Designing a minibinder against very short patch repair endonuclease

This site poses a problem of mixed chemistry: it is rich in arginine and lysine, with aromatic and aliphatic side chains set among them. A binder has to accommodate the positive charge and cover the greasy patches without burying unpaired polar groups. The target is bacterial very short patch repair endonuclease, which nicks DNA at T:G mismatches.

Target sequence: MDTLTPQERSERMSRVKGRNTKPELVVRRLVTALGHRYRLHYGKVPGKPDLAFPGRRKAIFVHGCFWHRHPDPTCPLARLPKSRLDFWLPKLEANRERDLAKRAQLEALGWSVIEIWECELTRAPEQLTERIMDFLGPSQSAMKHLPPDRDEAPAAGP

The starting binder is acidic, mostly helical and 63 residues long: DDDEEEEMLEDFYEMFEGMSDEEREEILENPGPFTGGMPEYMKEMMLDLLREMMEEEEEERRQ

In silico complex, binder last:
Amino acid sequence: MDTLTPQERSERMSRVKGRNTKPELVVRRLVTALGHRYRLHYGKVPGKPDLAFPGRRKAIFVHGCFWHRHPDPTCPLARLPKSRLDFWLPKLEANRERDLAKRAQLEALGWSVIEIWECELTRAPEQLTERIMDFLGPSQSAMKHLPPDRDEAPAAGP
Amino acid sequence: DDDEEEEMLEDFYEMFEGMSDEEREEILENPGPFTGGMPEYMKEMMLDLLREMMEEEEEERRQ
Repeated sequence: MDTLTPQERSERMSRVKGRNTKPELVVRRLVTALGHRYRLHYGKVPGKPDLAFPGRRKAIFVHGCFWHRHPDPTCPLARLPKSRLDFWLPKLEANRERDLAKRAQLEALGWSVIEIWECELTRAPEQLTERIMDFLGPSQSAMKHLPPDRDEAPAAGP
Repeated sequence: DDDEEEEMLEDFYEMFEGMSDEEREEILENPGPFTGGMPEYMKEMMLDLLREMMEEEEEERRQ
């Protein structure tokens, strides 16, 4: 079996990546519809949050339930495979541990963090919208009519 | 995000690369035990990668 160079592997992966619908895209559209501007995949803070609001020190992570091992025991998307657990368990547990560390690092820097799970998009979309509205507060447009409200106090996460 | 998806595909690639053709065919024929609760878009991405790997390897053997 031939081993691909790193560049050849990246090119092959690029051809496959364009064929999915991401939970992140749904959340991005929702946040935009609620009137908020954001930075995508913000690499200037630990964790590279999927959506960042740096002026308010708020971050949103959007987790696939399977890959990030959603802890809700009722989530069907988090059901473990029945084969190759020698591969799956170390990978999925490492992902969960990494997520916990990223959040703790952000919170130690004074950021507020919310995590959105893939299954919420279908099982509880109205409740998800309310969680995001509560987390973000008034839209950026609404906040422009209030003098110096760019420095919302970094709250402990919800 | 793009980095997470790329990491996922790289991990899948390395795992599949170490499998025999018979193991790979079993996954293609009956993916459920291997995929668990994986959502359909992710399952399709993984299986498409596996099919592409096997097609390229078959073409290489014919040359």

All structures and effects on binding here come from computer prediction, and none is measured. Each round applies one or more swaps to the template, meaning the best design so far. Swaps always refer to binder residues.

Round 1 is F12M/G37E. Binder F12 rests against target W88, and the backbone of G37, in a loop, hydrogen bonds to the backbone of target R79. The variant ranks far worse and is dropped. It has no reliable placement on the target, so its contacts cannot be read. Losing an aromatic partner for W88 or restricting a flexible glycine could each be responsible.

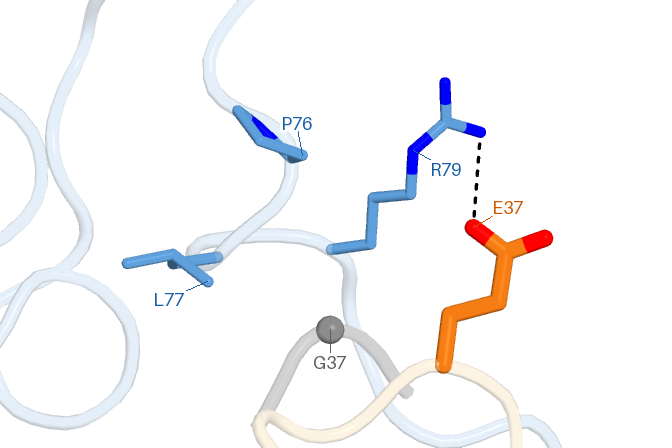
G37E near target P76, L77 and R79, with the old side chain gray, the new one orange and target residues blue. These views use one predicted model apiece and draw its polar contacts as dashes; the text goes by what most predictions agree on, which may be fewer bonds.

Round 2 tries L9A/D11A/P33S. In helix 1, L9 touches target M13, V16 and K17, while D11 forms a salt bridge with target K91. P33 in helix 3 makes backbone hydrogen bonds to target K82 and S83. The combination is predicted to diminish binding sharply, and the template stays. Again the model cannot settle on a complex. Less hydrophobic cover, a missing charge pair and a looser backbone are all candidate causes.

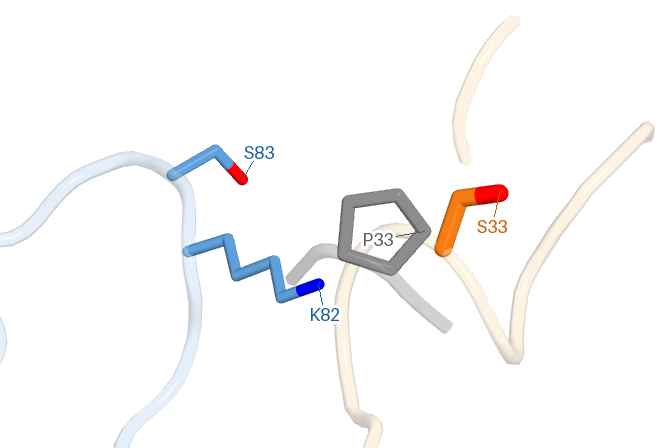
P33S beside target K82 and S83, with the variant laid onto the earlier pose.

Round 3 makes D2V/F34L. Binder D2 pairs with target K22, and F34 lies on target R84 while its backbone hydrogen bonds to W88. The ranking hardly moves, so neither swap is kept. V2 finds no lasting partner, but L34 preserves both interactions, which suggests that an aromatic ring is optional there.

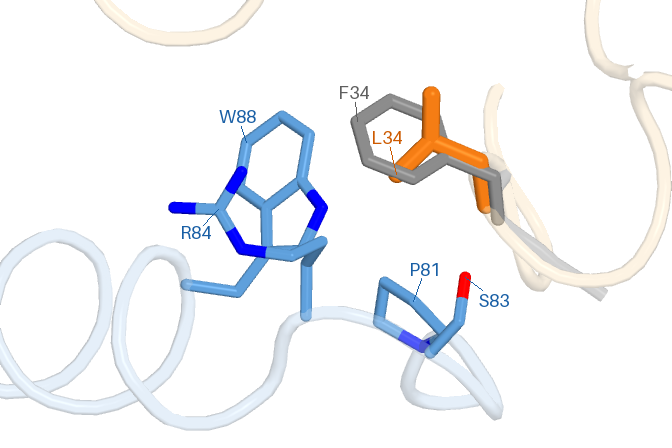
F34L among target P81, S83, R84 and W88.

Round 4 brings Y13I/E14G/P39M. Binder Y13 sits against target L4, R12 and M13, E14 has no regular partner, and the loop residue P39 touches target E118. This design is expected to be a weaker binder and is set aside. M39 adds contact with target L77, but I13 loses the tyrosine's packing. That loss may outweigh the gain, and glycine at 14 may also destabilize helix 1.

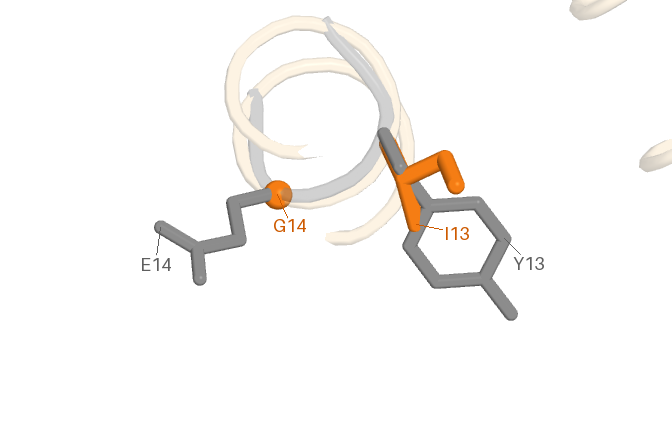
Y13I/E14G, with the old binder laid onto the new pose and no target residue near enough to draw.

Round 5 is E7R/M53S. Binder E7 forms a salt bridge with target R98, and M53 in helix 4 only grazes target R12. Predicted binding is essentially unchanged, and the template stands. R7 now puts positive charge near R98, while S53 touches target M1. New packing elsewhere, including binder D11 on W88 and E14 on F87, may offset the repulsion.

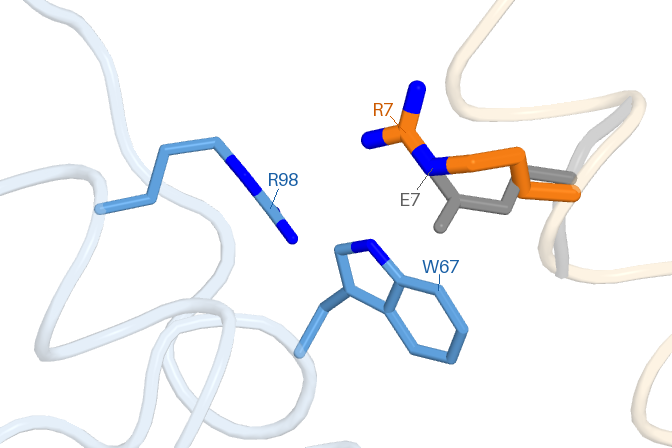
E7R next to target W67 and R98.

Round 6 combines E5L/L9A/P33D. Binder E5 lies on target K17 and pairs with K22, L9 covers M13, V16 and K17, and P33 bonds to K82 and S83. The result ranks worse and is discarded. L5 keeps K17 but cannot form a salt bridge, A9 reaches only M13, and D33 bonds only to K82. The interface thins at every edited position, so the cost may be shared.

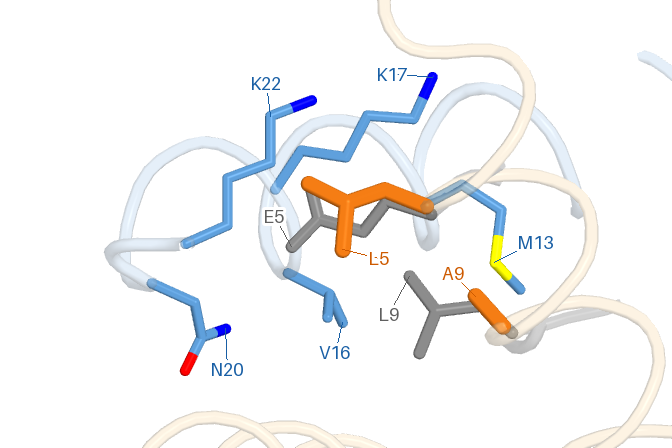
E5L/L9A facing target M13, V16, K17, N20 and K22.

Round 7 tests M8V/G36S. Binder M8 leans on target W67, and the G36 backbone hydrogen bonds to target R79. The pair is expected to reduce affinity greatly and is not adopted. No trustworthy pose emerges. Valine is shorter than methionine and less suited to a helix, and serine may disfavor the loop's shape, but the two effects cannot be separated.

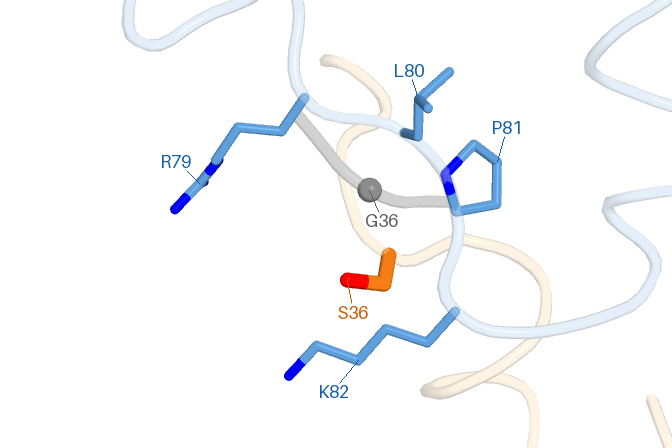
G36S beside target R79, L80, P81 and K82.

Round 8 introduces E5Q/G18E/F34Y. Binder E5 contacts target K17 and K22, G18 at the end of helix 1 has no stable contact, and F34 meets R84 and W88. This set is predicted to boost binding and becomes the template. Q5 hydrogen bonds to the backbone of target G18, E18 brushes R84, and Y34 lies across S83 and R84. Binder M15 also gains R84, while E7 gains W67 and E14 gains F87. Fuller coverage around R84 is a plausible explanation, though no single swap can take the credit.

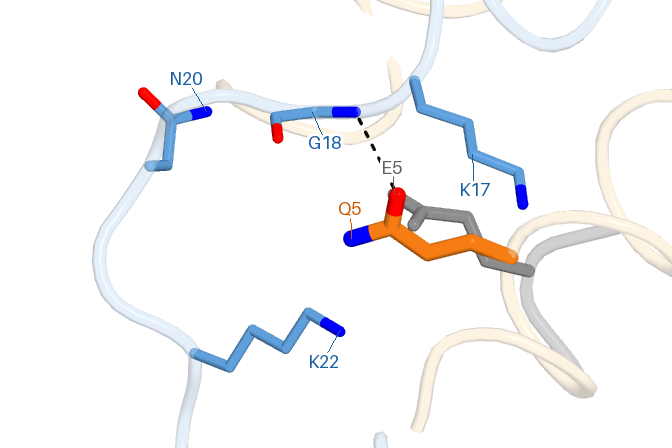
E5Q near target K17, G18, N20 and K22.

Round 9 is D1Y alone. The binder's N-terminal aspartate sits near the like charge of target D50. The variant ranks about level with the template and is not retained. Y1 only skims target H41, and binder Q5 loses its hydrogen bond to G18. Any relief from repulsion apparently buys little when the ring has so little to rest on.

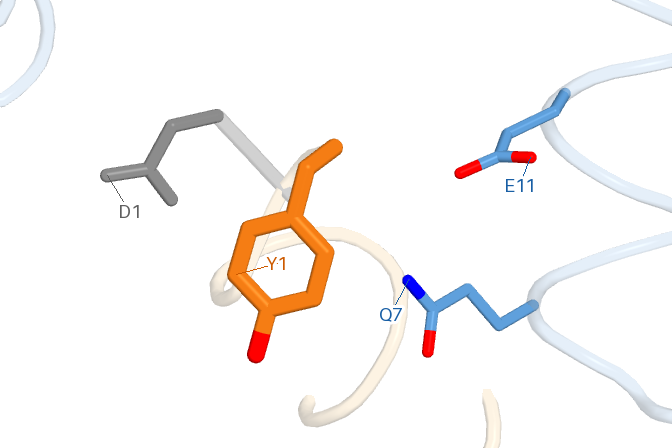
D1Y with target Q7 and E11, the old binder laid onto the new pose.

Round 10 makes D11A/M53Y. Binder D11 touches target W67 and forms a salt bridge with K91, and M53 rests on target R12. The design is expected to be a stronger binder, and both swaps carry forward. A11 nestles among W67, F87, W88 and K91, while Y53 makes only glancing contact with R12. Salt bridges also appear from binder E18 to R84 and from D48 to R19. A methyl group probably suits this aromatic patch better than a carboxylate, which is costly to strip of water, although the swap is not isolated. D11A now looks a less likely culprit in round 2.

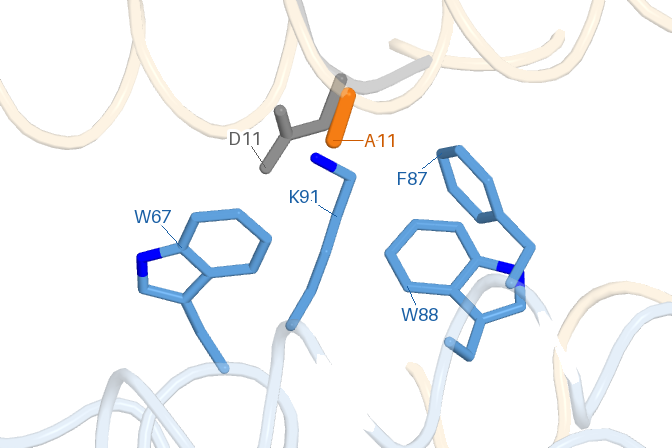
D11A among target W67, F87, W88 and K91.

Round 11 tries L9F/M45P. Binder L9 contacts target M13, V16 and K17, and M45 in helix 4 also touches V16. Affinity is predicted to fall steeply, so the template holds. The binder shifts, and neither new residue keeps a partner. Proline probably disrupts helix 4, and phenylalanine may fit poorly in the leucine's place.

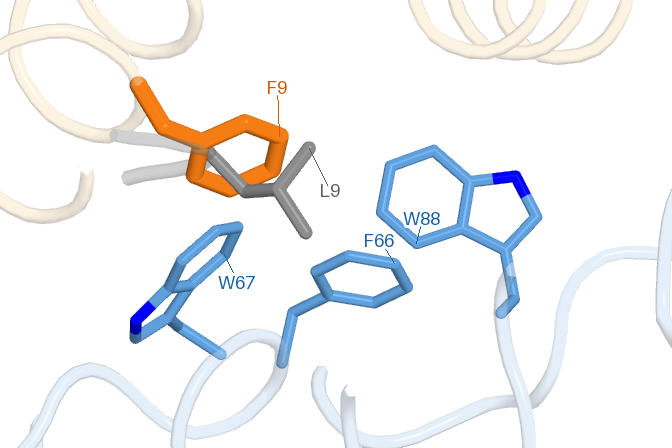
L9F with target F66, W67 and W88, the old binder laid onto the new pose.

Round 12 is M38R. This loop methionine lies against target F66 and W88. The swap ranks much worse and is rejected. No convincing complex forms, and this time a single change is responsible. Arginine likely fails because it brings a charge into a hydrophobic spot on an already positive surface.

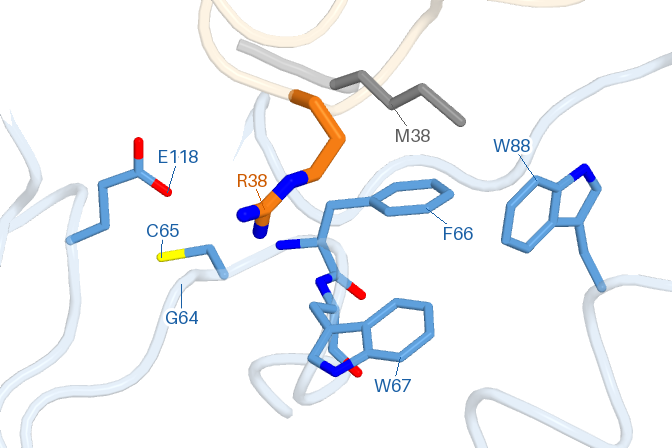
M38R near target F66, W67, W88 and E118, with the variant laid onto the earlier pose.

Round 13 pairs G37E/E56Q. Binder G37 bonds to the backbone of target R79, while E56 in helix 4 touches target L4 and forms a salt bridge with R12. The swaps are predicted to diminish binding and are left behind. E37 keeps the backbone bond and adds a salt bridge to R79 and packing on L77. Q56 still touches R12 but loses the charge pair and L4. That loss, or strain in the loop, may outweigh the new contacts. Since G37E is compatible with a pose here, suspicion for round 1 leans toward F12M.

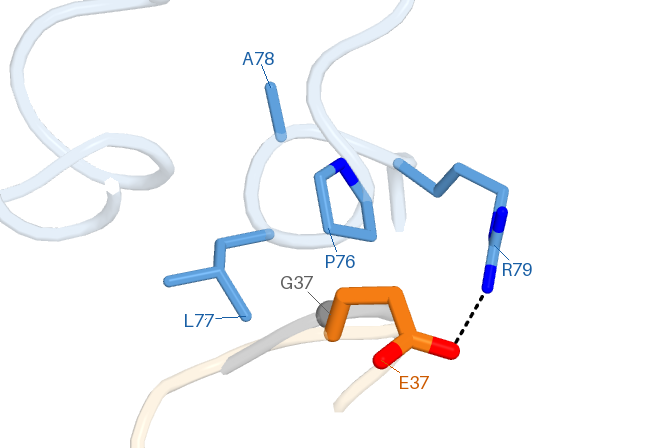
G37E alongside target P76, L77, A78 and R79.

Round 14 is E52Y. The glutamate, in helix 4, pairs with target R15. A weaker binder is expected, and E52 stays. The pose moves, placing Y52 on target R84, D86 and F87 with a hydrogen bond to D86, while binder E7 loses its salt bridge to R98. The glutamate probably helps hold helix 4 against the target's arginine-rich helix.

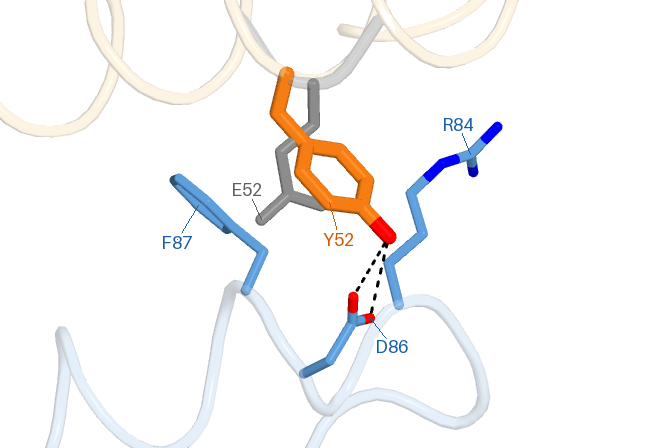
E52Y with target R84, D86 and F87, the old binder laid onto the new pose.

Round 15 applies L9Q/E44K/L49F. Binder L9 sits on target M13, V16 and K17. In helix 4, E44 lightly touches target N20, and L49 grazes R12 and V16. The variant ranks far below the template and goes no further. It docks differently, with none of the new residues in sustained contact. A polar group at 9, added positive charge and extra bulk could all contribute.

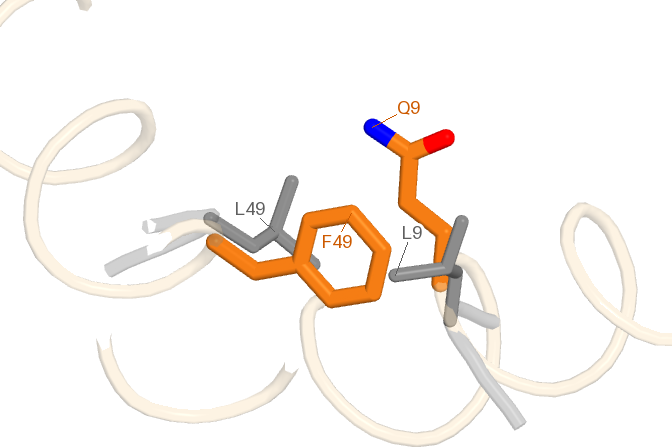
L9Q/L49F, with the old binder laid onto the new pose and no target residue within drawing range.

Round 16 is D1G. In the current template, D1 rests on target H41 and makes a backbone hydrogen bond to K22. The swap is expected to enhance affinity and joins the template. G1 itself hardly meets H41, but binder Q5 gains packing on M13, E18 gains a backbone hydrogen bond to R84, and G36 recovers its bond to R79, while a few other contacts fade. Since tyrosine gave no benefit here, small size or flexibility may matter more than removing the charge. The local contacts alone do not explain the gain.

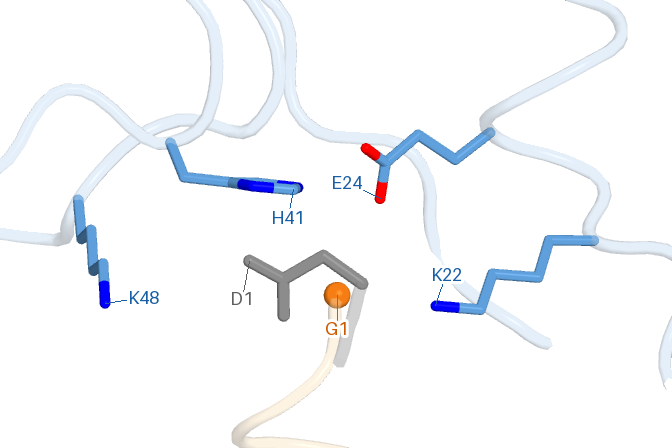
D1G near target K22, E24, H41 and K48.

Round 17 tests D2N/E17K. Binder D2 now forms a salt bridge with target K17, and binder E17 just reaches target M1 and D2. No real change in binding is predicted, so the template is kept. N2 hydrogen bonds to target K17, and the new lysine rests on target D2. These peripheral positions appear tolerant.

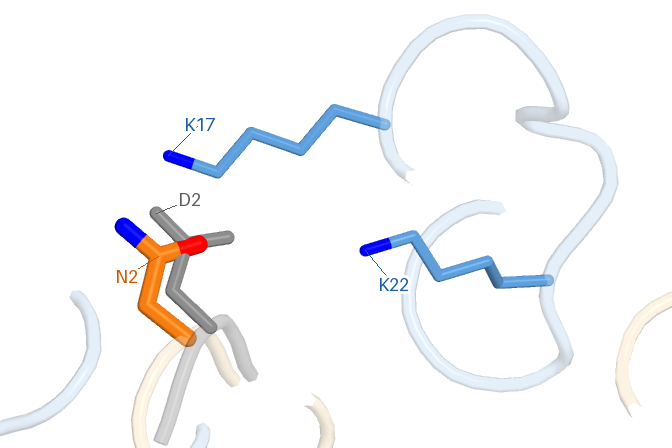
D2N beside target K17 and K22.

The best design overall comes from round 16 and carries D1G/E5Q/D11A/G18E/F34Y/M53Y. It ranks far better than the start, with a confidently predicted interface.

Final sequence: GDDEQEEMLEAFYEMFEEMSDEEREEILENPGPYTGGMPEYMKEMMLDLLREYMEEEEEERRQ

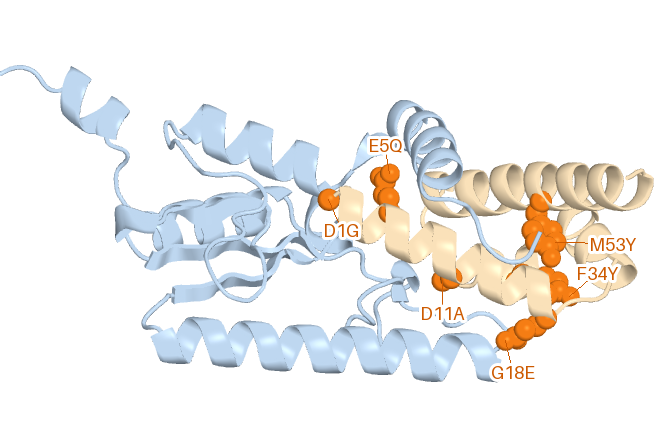
The final complex, with the target pale blue, the binder pale orange and side chains that differ from the start shown as orange spheres.

For this target, the predictions favor a nonpolar core over its F66, W67, F87 and W88, supplied by binder M8, A11, F12, M15, M38 and M42. The clearest evidence is for keeping position 38 hydrophobic, and a small uncharged residue appears to suit 11. Binder L9 and Y13 cover the target's N-terminal region. Every variant replacing either ranks worse, though always with other swaps present. Binder P33, G36 and G37 provide backbone hydrogen bonds to target R79, K82 and S83, with Y34 lying on S83 and R84.

Around the core, the predictions favor acidic side chains facing arginines: binder E18 toward R84, D48 toward R19, E52 toward R12 and R15, and E56 toward R12. Glycine is preferred at position 1, while 2, 7 and 17 seem more forgiving. The predictions argue against putting charge into the aromatic patch or trading the acid at 52 for a ring, and less directly against proline within helix 4 and side chains on the loop glycines.